Biochemist: The target is a UspA domain protein from Halobacteria: MVIVAAISDSDQSREIAARADELARAFDDRLHLVHVTEETEYTRIVEKQSGTRETDTGSVEDNAAGRAAEGLDEVVSADYEVVGRVGNPGKKVVEYAAEVDARYIVIGGRSRSPVGKALFGSVTQSILLNADRPVVTLTTPE

The starting nanobody, numbered sequentially along its chain, is: QVQLVETGGGLVQPGGSLRLSCTASGFNLGYFSMTWYRQAPGKQRELVAVIRRNGSNTNYTDSVRGRFTISRDNTKNMVYLQMNSLKPEDTAVYYCNVDTGRSWGQGTQVTVSS

In silico complex, binder last:
Amino acid sequence: MVIVAAISDSDQSREIAARADELARAFDDRLHLVHVTEETEYTRIVEKQSGTRETDTGSVEDNAAGRAAEGLDEVVSADYEVVGRVGNPGKKVVEYAAEVDARYIVIGGRSRSPVGKALFGSVTQSILLNADRPVVTLTTPE
Amino acid sequence: QVQLVETGGGLVQPGGSLRLSCTASGFNLGYFSMTWYRQAPGKQRELVAVIRRNGSNTNYTDSVRGRFTISRDNTKNMVYLQMNSLKPEDTAVYYCNVDTGRSWGQGTQVTVSS
């Protein structure tokens, strides 16, 4: 089967990838590292690149995913695929995990708030509420 | 500018050979498994061949196995499709893409006709 890990260009992506690698190796699964470019950011990049937009010429989301995966070879020993998508990050991660029938979705979470309650960002919360499969959530100090 | 570009297509007689090339500008192919697809007029785009990131594993659709060879050179940011023993049914627009990608370039036309 497949372990799907949601990565970004945040510091947390190294820990997410490392834990997803452990799961992939433990289950003898494949590892897919998924990065989602938000639609507003996608539009900004496309408009900046060219005054002439060709809907099929660019791989903006794939380039963004490759950049998000930079340096992850240092923490991932399993052979992995990098996956780029455009849209709402929470929605696209859940959709991709269903597409590949993933065993787990691995995501980041937030550390505790000053009052001791765990807080989840909007993307993490969306995945937890809408996923139809097990989700592994990591917490790290801010 | 980030893009994938396919080249090397053309008109060739049955039994002939062509070598297609795929390159990227502003985009490192080394992070991705790469796939050649083709689309004949009025048909769905179909997988032709796939090569893993490090070049260690390749796979082919049955209709091209033994005739086509996919390869890559990550130091040149290039992926290739060597097509031998071409048949009229190989006539199509050929596209390269990342294996999981949904964005497509313009492709390169291959026409096999007597």

Structural biologist: All structures and binding changes here are computed, not measured, and reflect how a prediction rates each variant's interface.

Biochemist: What does Thr100Gln do in the nanobody's CDR3?

Structural biologist: It scores level with the parent, the best design so far, and is not kept. Glutamine preserves the contact with target Val83 and the backbone hydrogen bond to Arg85. It also reaches Tyr96, without evident benefit.

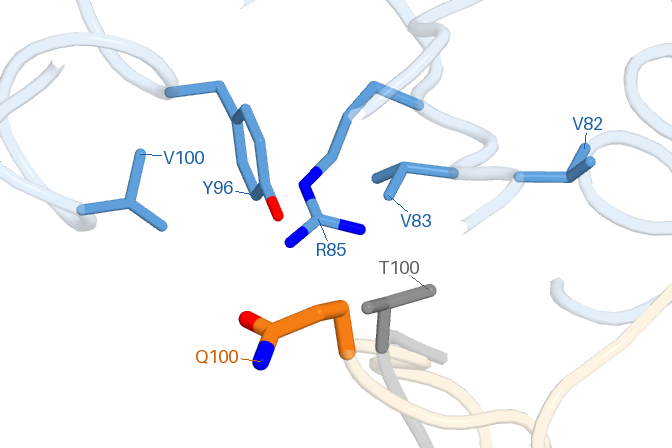
Thr100Gln near target Val83, Arg85 and Tyr96, with the old side chain gray, the new one orange and target residues blue. In every panel, a dashed line is a polar contact in that particular model; the discussion ignores those that don't recur across predictions.

Biochemist: And Phe32Tyr, in CDR1?

Structural biologist: The modelled interaction gets weaker. Phenylalanine rests against target Asp62, Gly66 and Val82. In a changed pose, tyrosine meets Asn63 and Gly66 and hydrogen-bonds to Glu70. The original site may have no room for a hydroxyl.

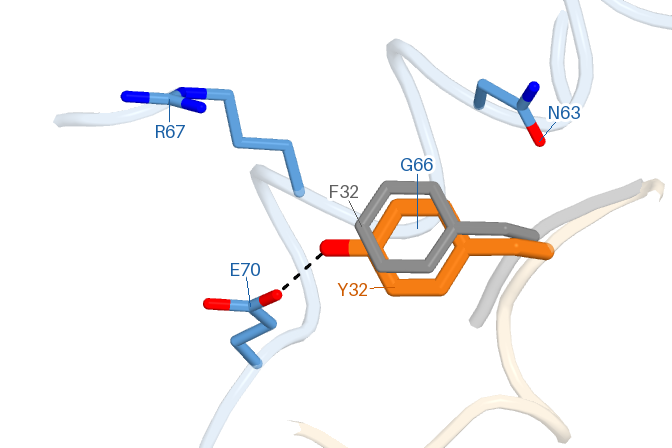
Phe32Tyr near target Asn63, Gly66 and Glu70, with the old binder laid onto the new pose.

Biochemist: What about Tyr31Asn + Ser33His + Arg53Tyr?

Structural biologist: That scores far below the parent and cannot be placed reliably. In the parent, Tyr31 lies on the target helix, Ser33 hydrogen-bonds to target Glu81, and CDR2's Arg53 pairs with Asp73 and Asp79. Any of these could matter.

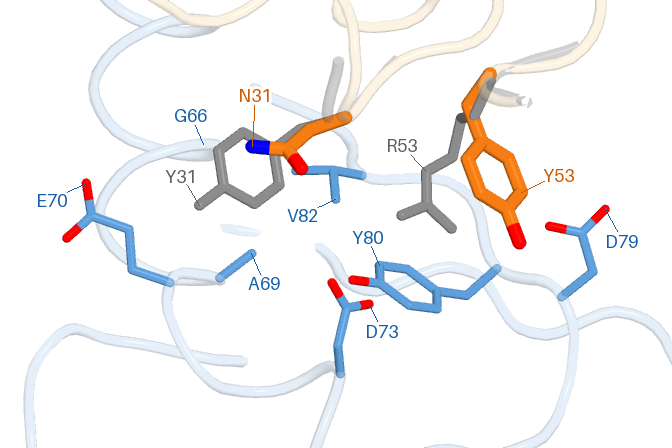
Tyr31Asn and Arg53Tyr laid onto the parent's pose, near target Glu70, Asp73 and Asp79.

Biochemist: How does Ser33Tyr + Val98Tyr fare?

Structural biologist: The modelled interaction is much weaker, and the pose uncertain. Two large rings replace small side chains beside target Glu81 and Asp62, so crowding is plausible.

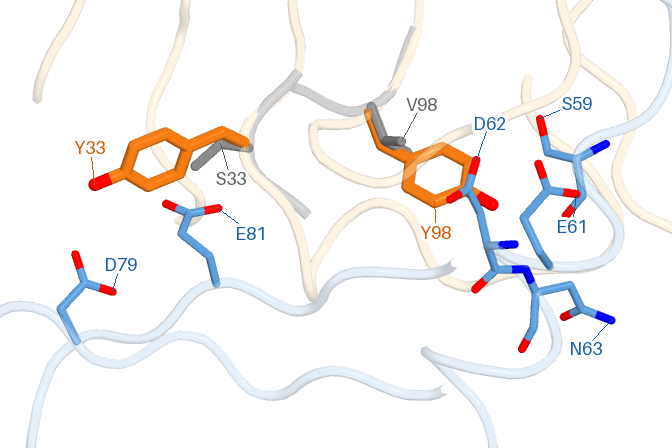
Ser33Tyr and Val98Tyr laid onto the parent's pose, near target Asp62 and Glu81.

Biochemist: Tyr31Phe + Thr100Ser?

Structural biologist: This candidate scores below the parent. Phe31 retains the helix contacts and adds target Val82, but Ser100 only grazes Arg85, losing Val83 and the backbone hydrogen bond. That suggests serine is the costly substitution, though it isn't isolated.

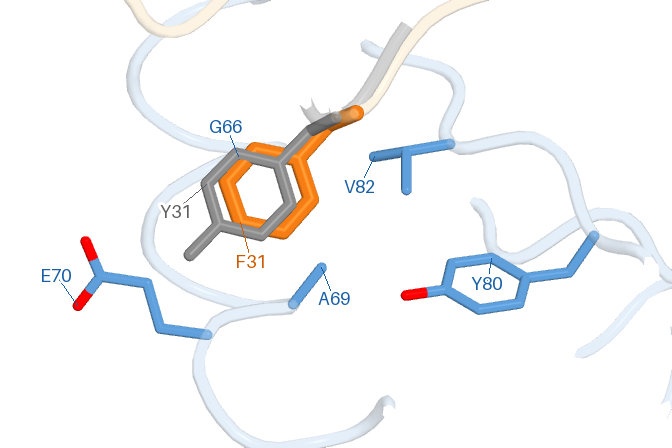
Tyr31Phe near target Gly66, Ala69, Glu70 and Val82.

Biochemist: What happens with Phe32Lys + Arg52Met + Gly101Tyr?

Structural biologist: It falls far below the parent, with no dependable placement. The binder's Arg52 only brushes target Asp79, and Gly101 has no lasting contact. Trading the well-seated Phe32 ring for a charge is one suspect.

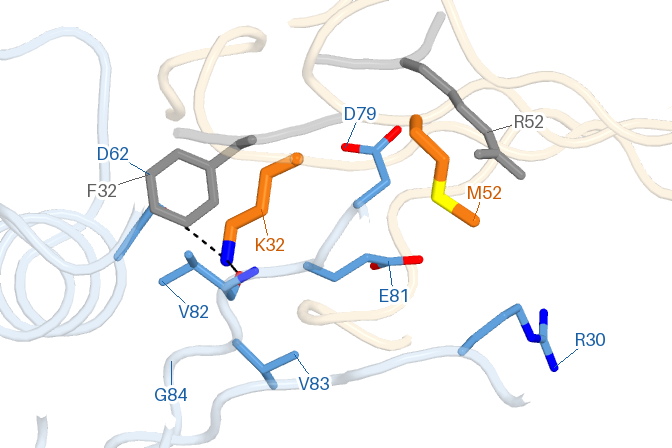
Phe32Lys and Arg52Met near target Asp62, Asp79 and Val82.

Biochemist: And Thr100Tyr?

Structural biologist: The modelled interaction gets stronger, making this the new parent. Tyrosine gives up target Val83 but keeps the backbone bond to Arg85, lies against His32 and Glu81, and hydrogen-bonds to Arg30. Its ring probably covers strand surface that threonine and glutamine miss. The binder's Arg102 also gains contacts with target Gly58, Glu61 and Asp62.

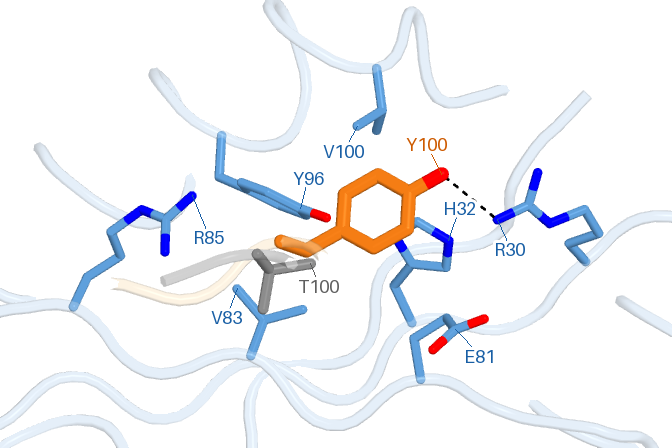
Thr100Tyr near target Arg30, His32, Glu81 and Arg85.

Biochemist: What of Ser33Glu + Arg102Gly + Ser103Arg?

Structural biologist: It scores far below the parent, and its position is unresolved. Glu33 would put an acid beside target Glu81, glycine strips away the Arg102 side chain, and Ser103's hydrogen bonds to target Thr57 and Asp62 may be disturbed.

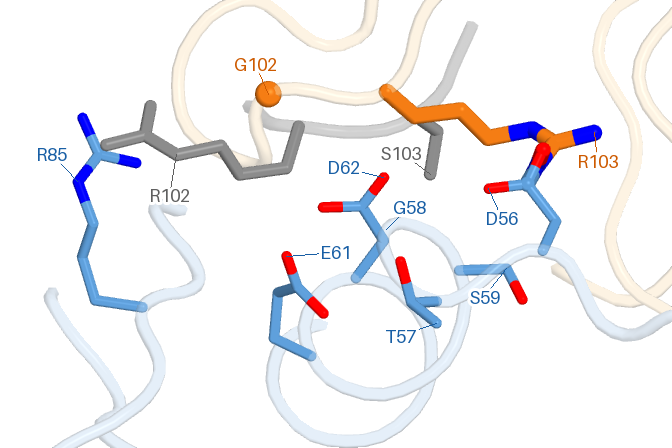
Ser103Arg and Arg102Gly near target Thr57, Asp62 and Arg85.

Biochemist: How about Asp99Arg + Arg102Gln?

Structural biologist: This scores above the parent and replaces it. The binder's Asp99 sits near the like-charged target Glu81, whereas Arg99 forms a salt bridge with it. Gln102 touches target Arg85 without arginine's competing positive charge. Relieving these repulsions may outweigh the lost hydrogen bonds to target Asp62, but the credit can't be divided.

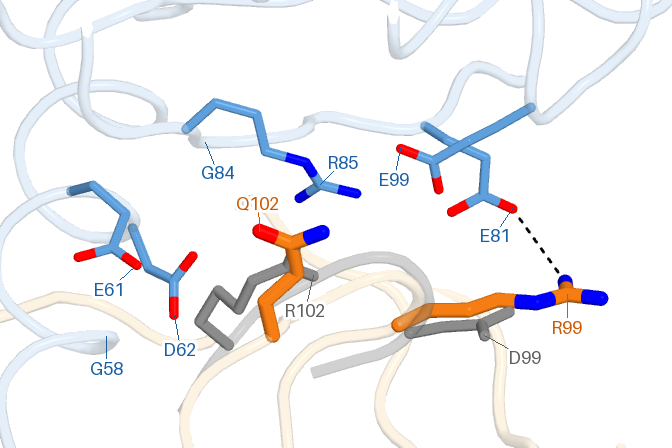
Arg102Gln and Asp99Arg near target Glu81 and Arg85.

Biochemist: And Tyr100Thr + Gln102Arg?

Structural biologist: The modelled interaction weakens sharply. Threonine loses target His32 and Glu81, while Arg102 sits near the positive Arg85 and Lys92, despite pairing with target Glu99. Only Arg99 now differs from the start, and alone it doesn't sustain the gains.

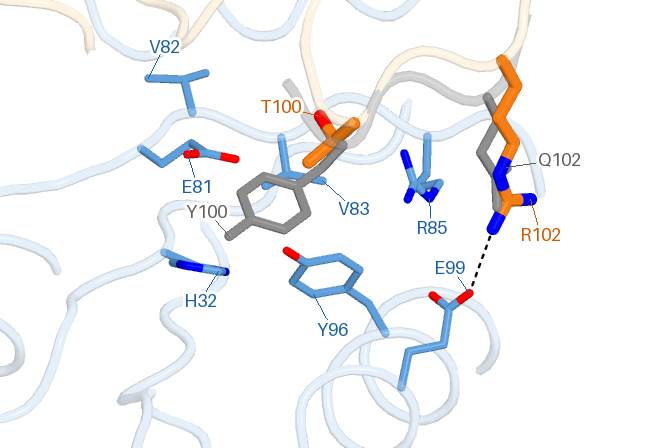
Tyr100Thr and Gln102Arg near target His32, Glu81, Arg85 and Glu99.

Biochemist: What does Phe32Leu do?

Structural biologist: It scores far below the parent. Leucine still touches target Asp62 and Val82 but not Gly66. That small change hardly explains the drop; the site may need a flat ring as well as hydrophobicity.

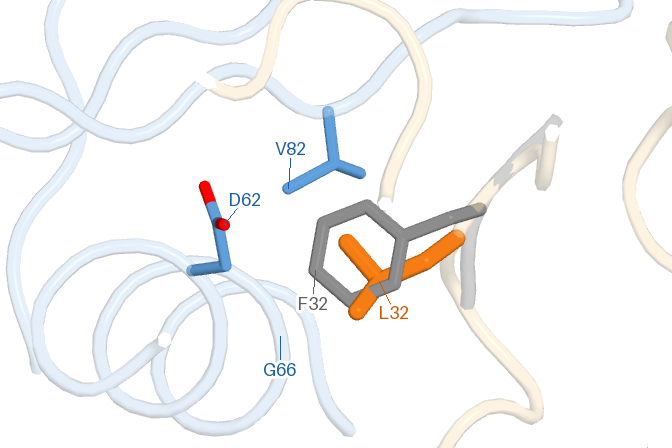
Phe32Leu near target Asp62, Gly66 and Val82.

Biochemist: Phe27Lys + Tyr100Arg?

Structural biologist: The modelled interaction becomes much weaker, with no trustworthy pose. CDR1 loses the ring resting on target Ser59 and Asn63, and Arg100 would bring positive charge near target Arg30 and Arg85. Either could be responsible.

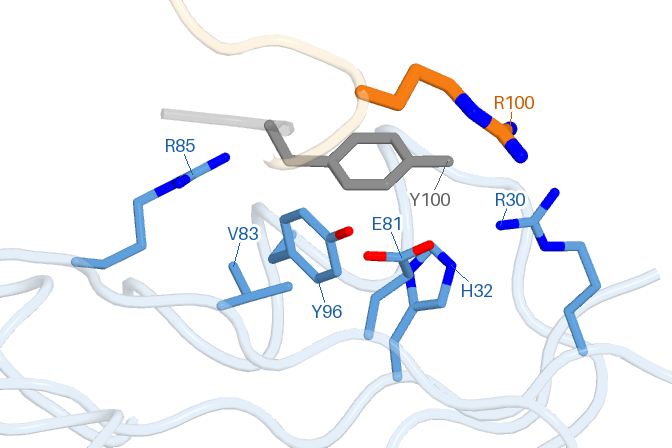
Tyr100Arg near target Arg30, His32 and Arg85.

Biochemist: What about Phe32His + Arg52Lys + Tyr100Thr?

Structural biologist: It scores below the parent. The binder's His32 keeps target Asp62 and Val82 and hydrogen-bonds to the Asp62 backbone, while Lys52 preserves the parent's salt bridge to Asp79. Thr100 gains a bond to the target Val82 backbone but loses His32 and Glu81, a likely cost.

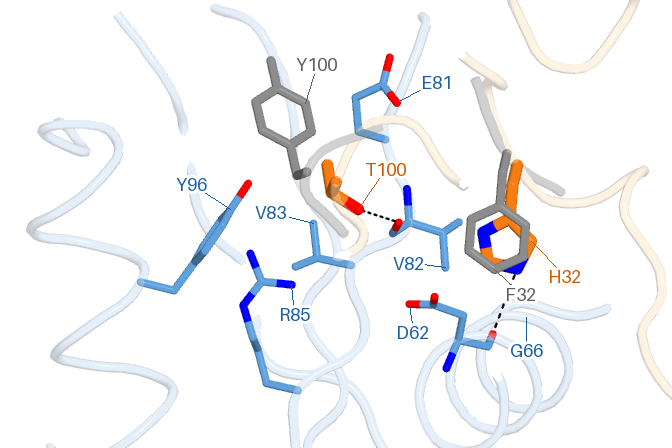
Tyr100Thr and Phe32His near target Asp62, Glu81 and Val82.

Biochemist: And Gly26Thr + Phe32Val + Tyr100Phe?

Structural biologist: This lands far below the parent, and the docking is uncertain. The binder's Gly26 only skims target Asn63. Given the leucine result, Val32 is suspect, so this says little about whether Tyr100 needs its hydroxyl.

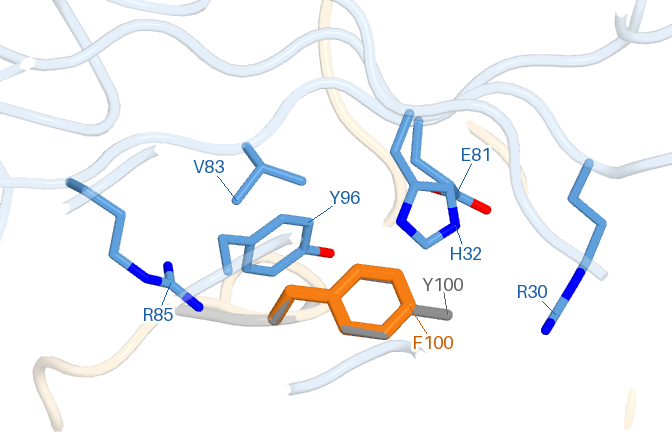
Tyr100Phe near target Arg30, His32 and Glu81.

Biochemist: How does Tyr31Trp + Arg52Lys + Ser56Gly fare?

Structural biologist: The modelled interaction strengthens, and all three carry forward. Tryptophan's broader ring adds target Arg67 to Gly66 and Glu70. Lys52 bridges both Asp79 and Glu81, where arginine pairs only with Asp79. Position 56 makes no lasting contact either way. Both gains plausibly help, even as the binder's Phe32 loses target Gly66.

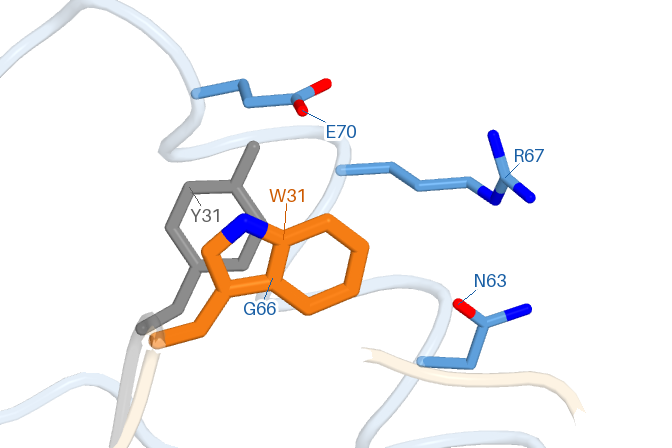
Tyr31Trp near target Gly66, Arg67 and Glu70.

Biochemist: And Phe27Tyr?

Structural biologist: It scores about the same, so the parent stays. Tyrosine keeps target Asn63 and loses Ser59, and its hydroxyl brings no apparent advantage.

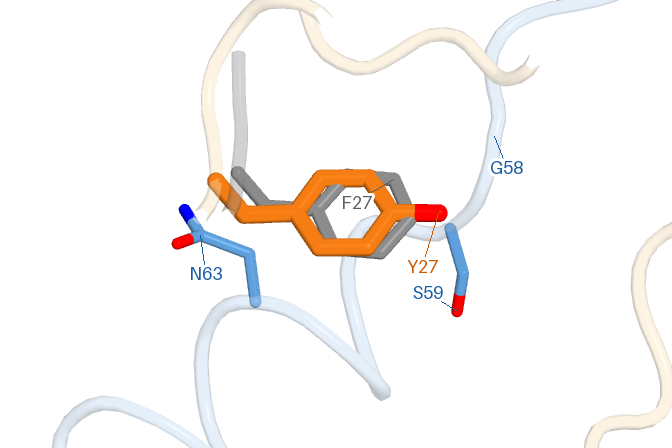
Phe27Tyr near target Ser59 and Asn63.

Biochemist: What happens with Trp31Lys + Phe32Asn + Tyr100Leu?

Structural biologist: The modelled interaction gets far weaker, and no convincing arrangement emerges. Three rings vanish together, probably undermining contact with both the target's helix and its strands.

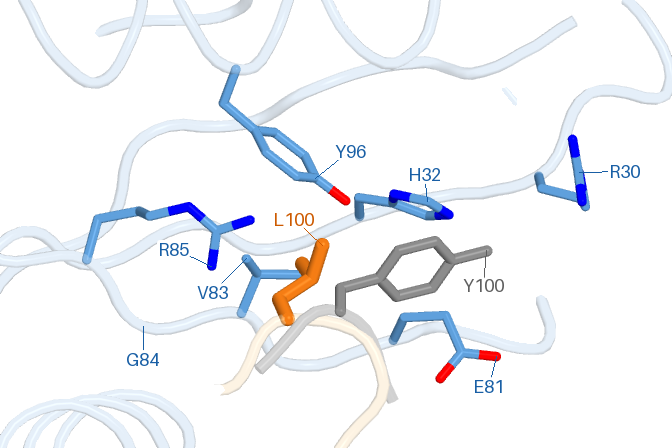
Tyr100Leu laid onto the parent's pose, near target His32, Glu81 and Val83.

Biochemist: And Lys52Arg + Arg99Gly?

Structural biologist: That scores far below the parent. Arg52 keeps target Asp79 but loses Glu81 and approaches the positive Arg30. Arg99 only brushes target Glu81 and Val82 in this parent, yet glycine removes its charge and may loosen CDR3.

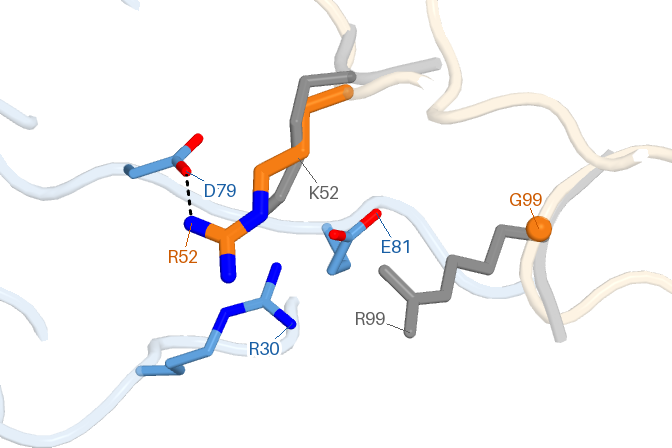
Lys52Arg and Arg99Gly near target Arg30, Asp79 and Glu81.

Biochemist: Which design comes out best overall?

Structural biologist: The one with Tyr31Trp + Arg52Lys + Ser56Gly + Asp99Arg + Thr100Tyr + Arg102Gln. It scores far above the start, with a confidently predicted interface: QVQLVETGGGLVQPGGSLRLSCTASGFNLGWFSMTWYRQAPGKQRELVAVIKRNGGNTNYTDSVRGRFTISRDNTKNMVYLQMNSLKPEDTAVYYCNVRYGQSWGQGTQVTVSS

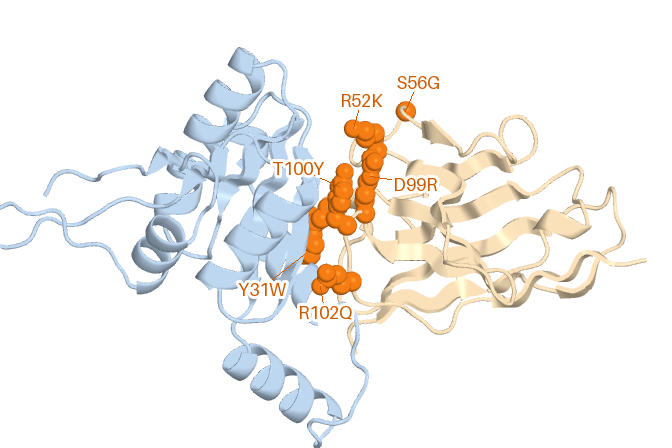
The final complex, with the target pale blue, the binder pale orange and side chains that differ from the start as orange spheres.

Biochemist: So what does this target want from a binder?

Structural biologist: The predictions favor aromatic rings along its helix: the binder's Phe27 or Tyr27 on Asn63, Trp31 across Gly66, Arg67 and Glu70, and Phe32 between Asp62 and Val82. On the strands they favor the binder's Tyr100, covering target His32, Glu81 and Val83 with a backbone bond to Arg85.

Charge should suit its neighbours, although that evidence comes from combined substitutions. The binder's Lys52 and Arg99 complement the acidic patch at target Asp79 and Glu81, with Ser33 hydrogen-bonding there and Arg53 holding target Tyr80. Neutral Gln102 suits target Arg85.

The predictions disfavor replacing the binder's Phe32, even with leucine or tyrosine, and shrinking Tyr100. More tentatively, they argue against bulk at binder positions 33 and 98, acids facing target Glu81, and positive charges beside target Arg30 or Arg85.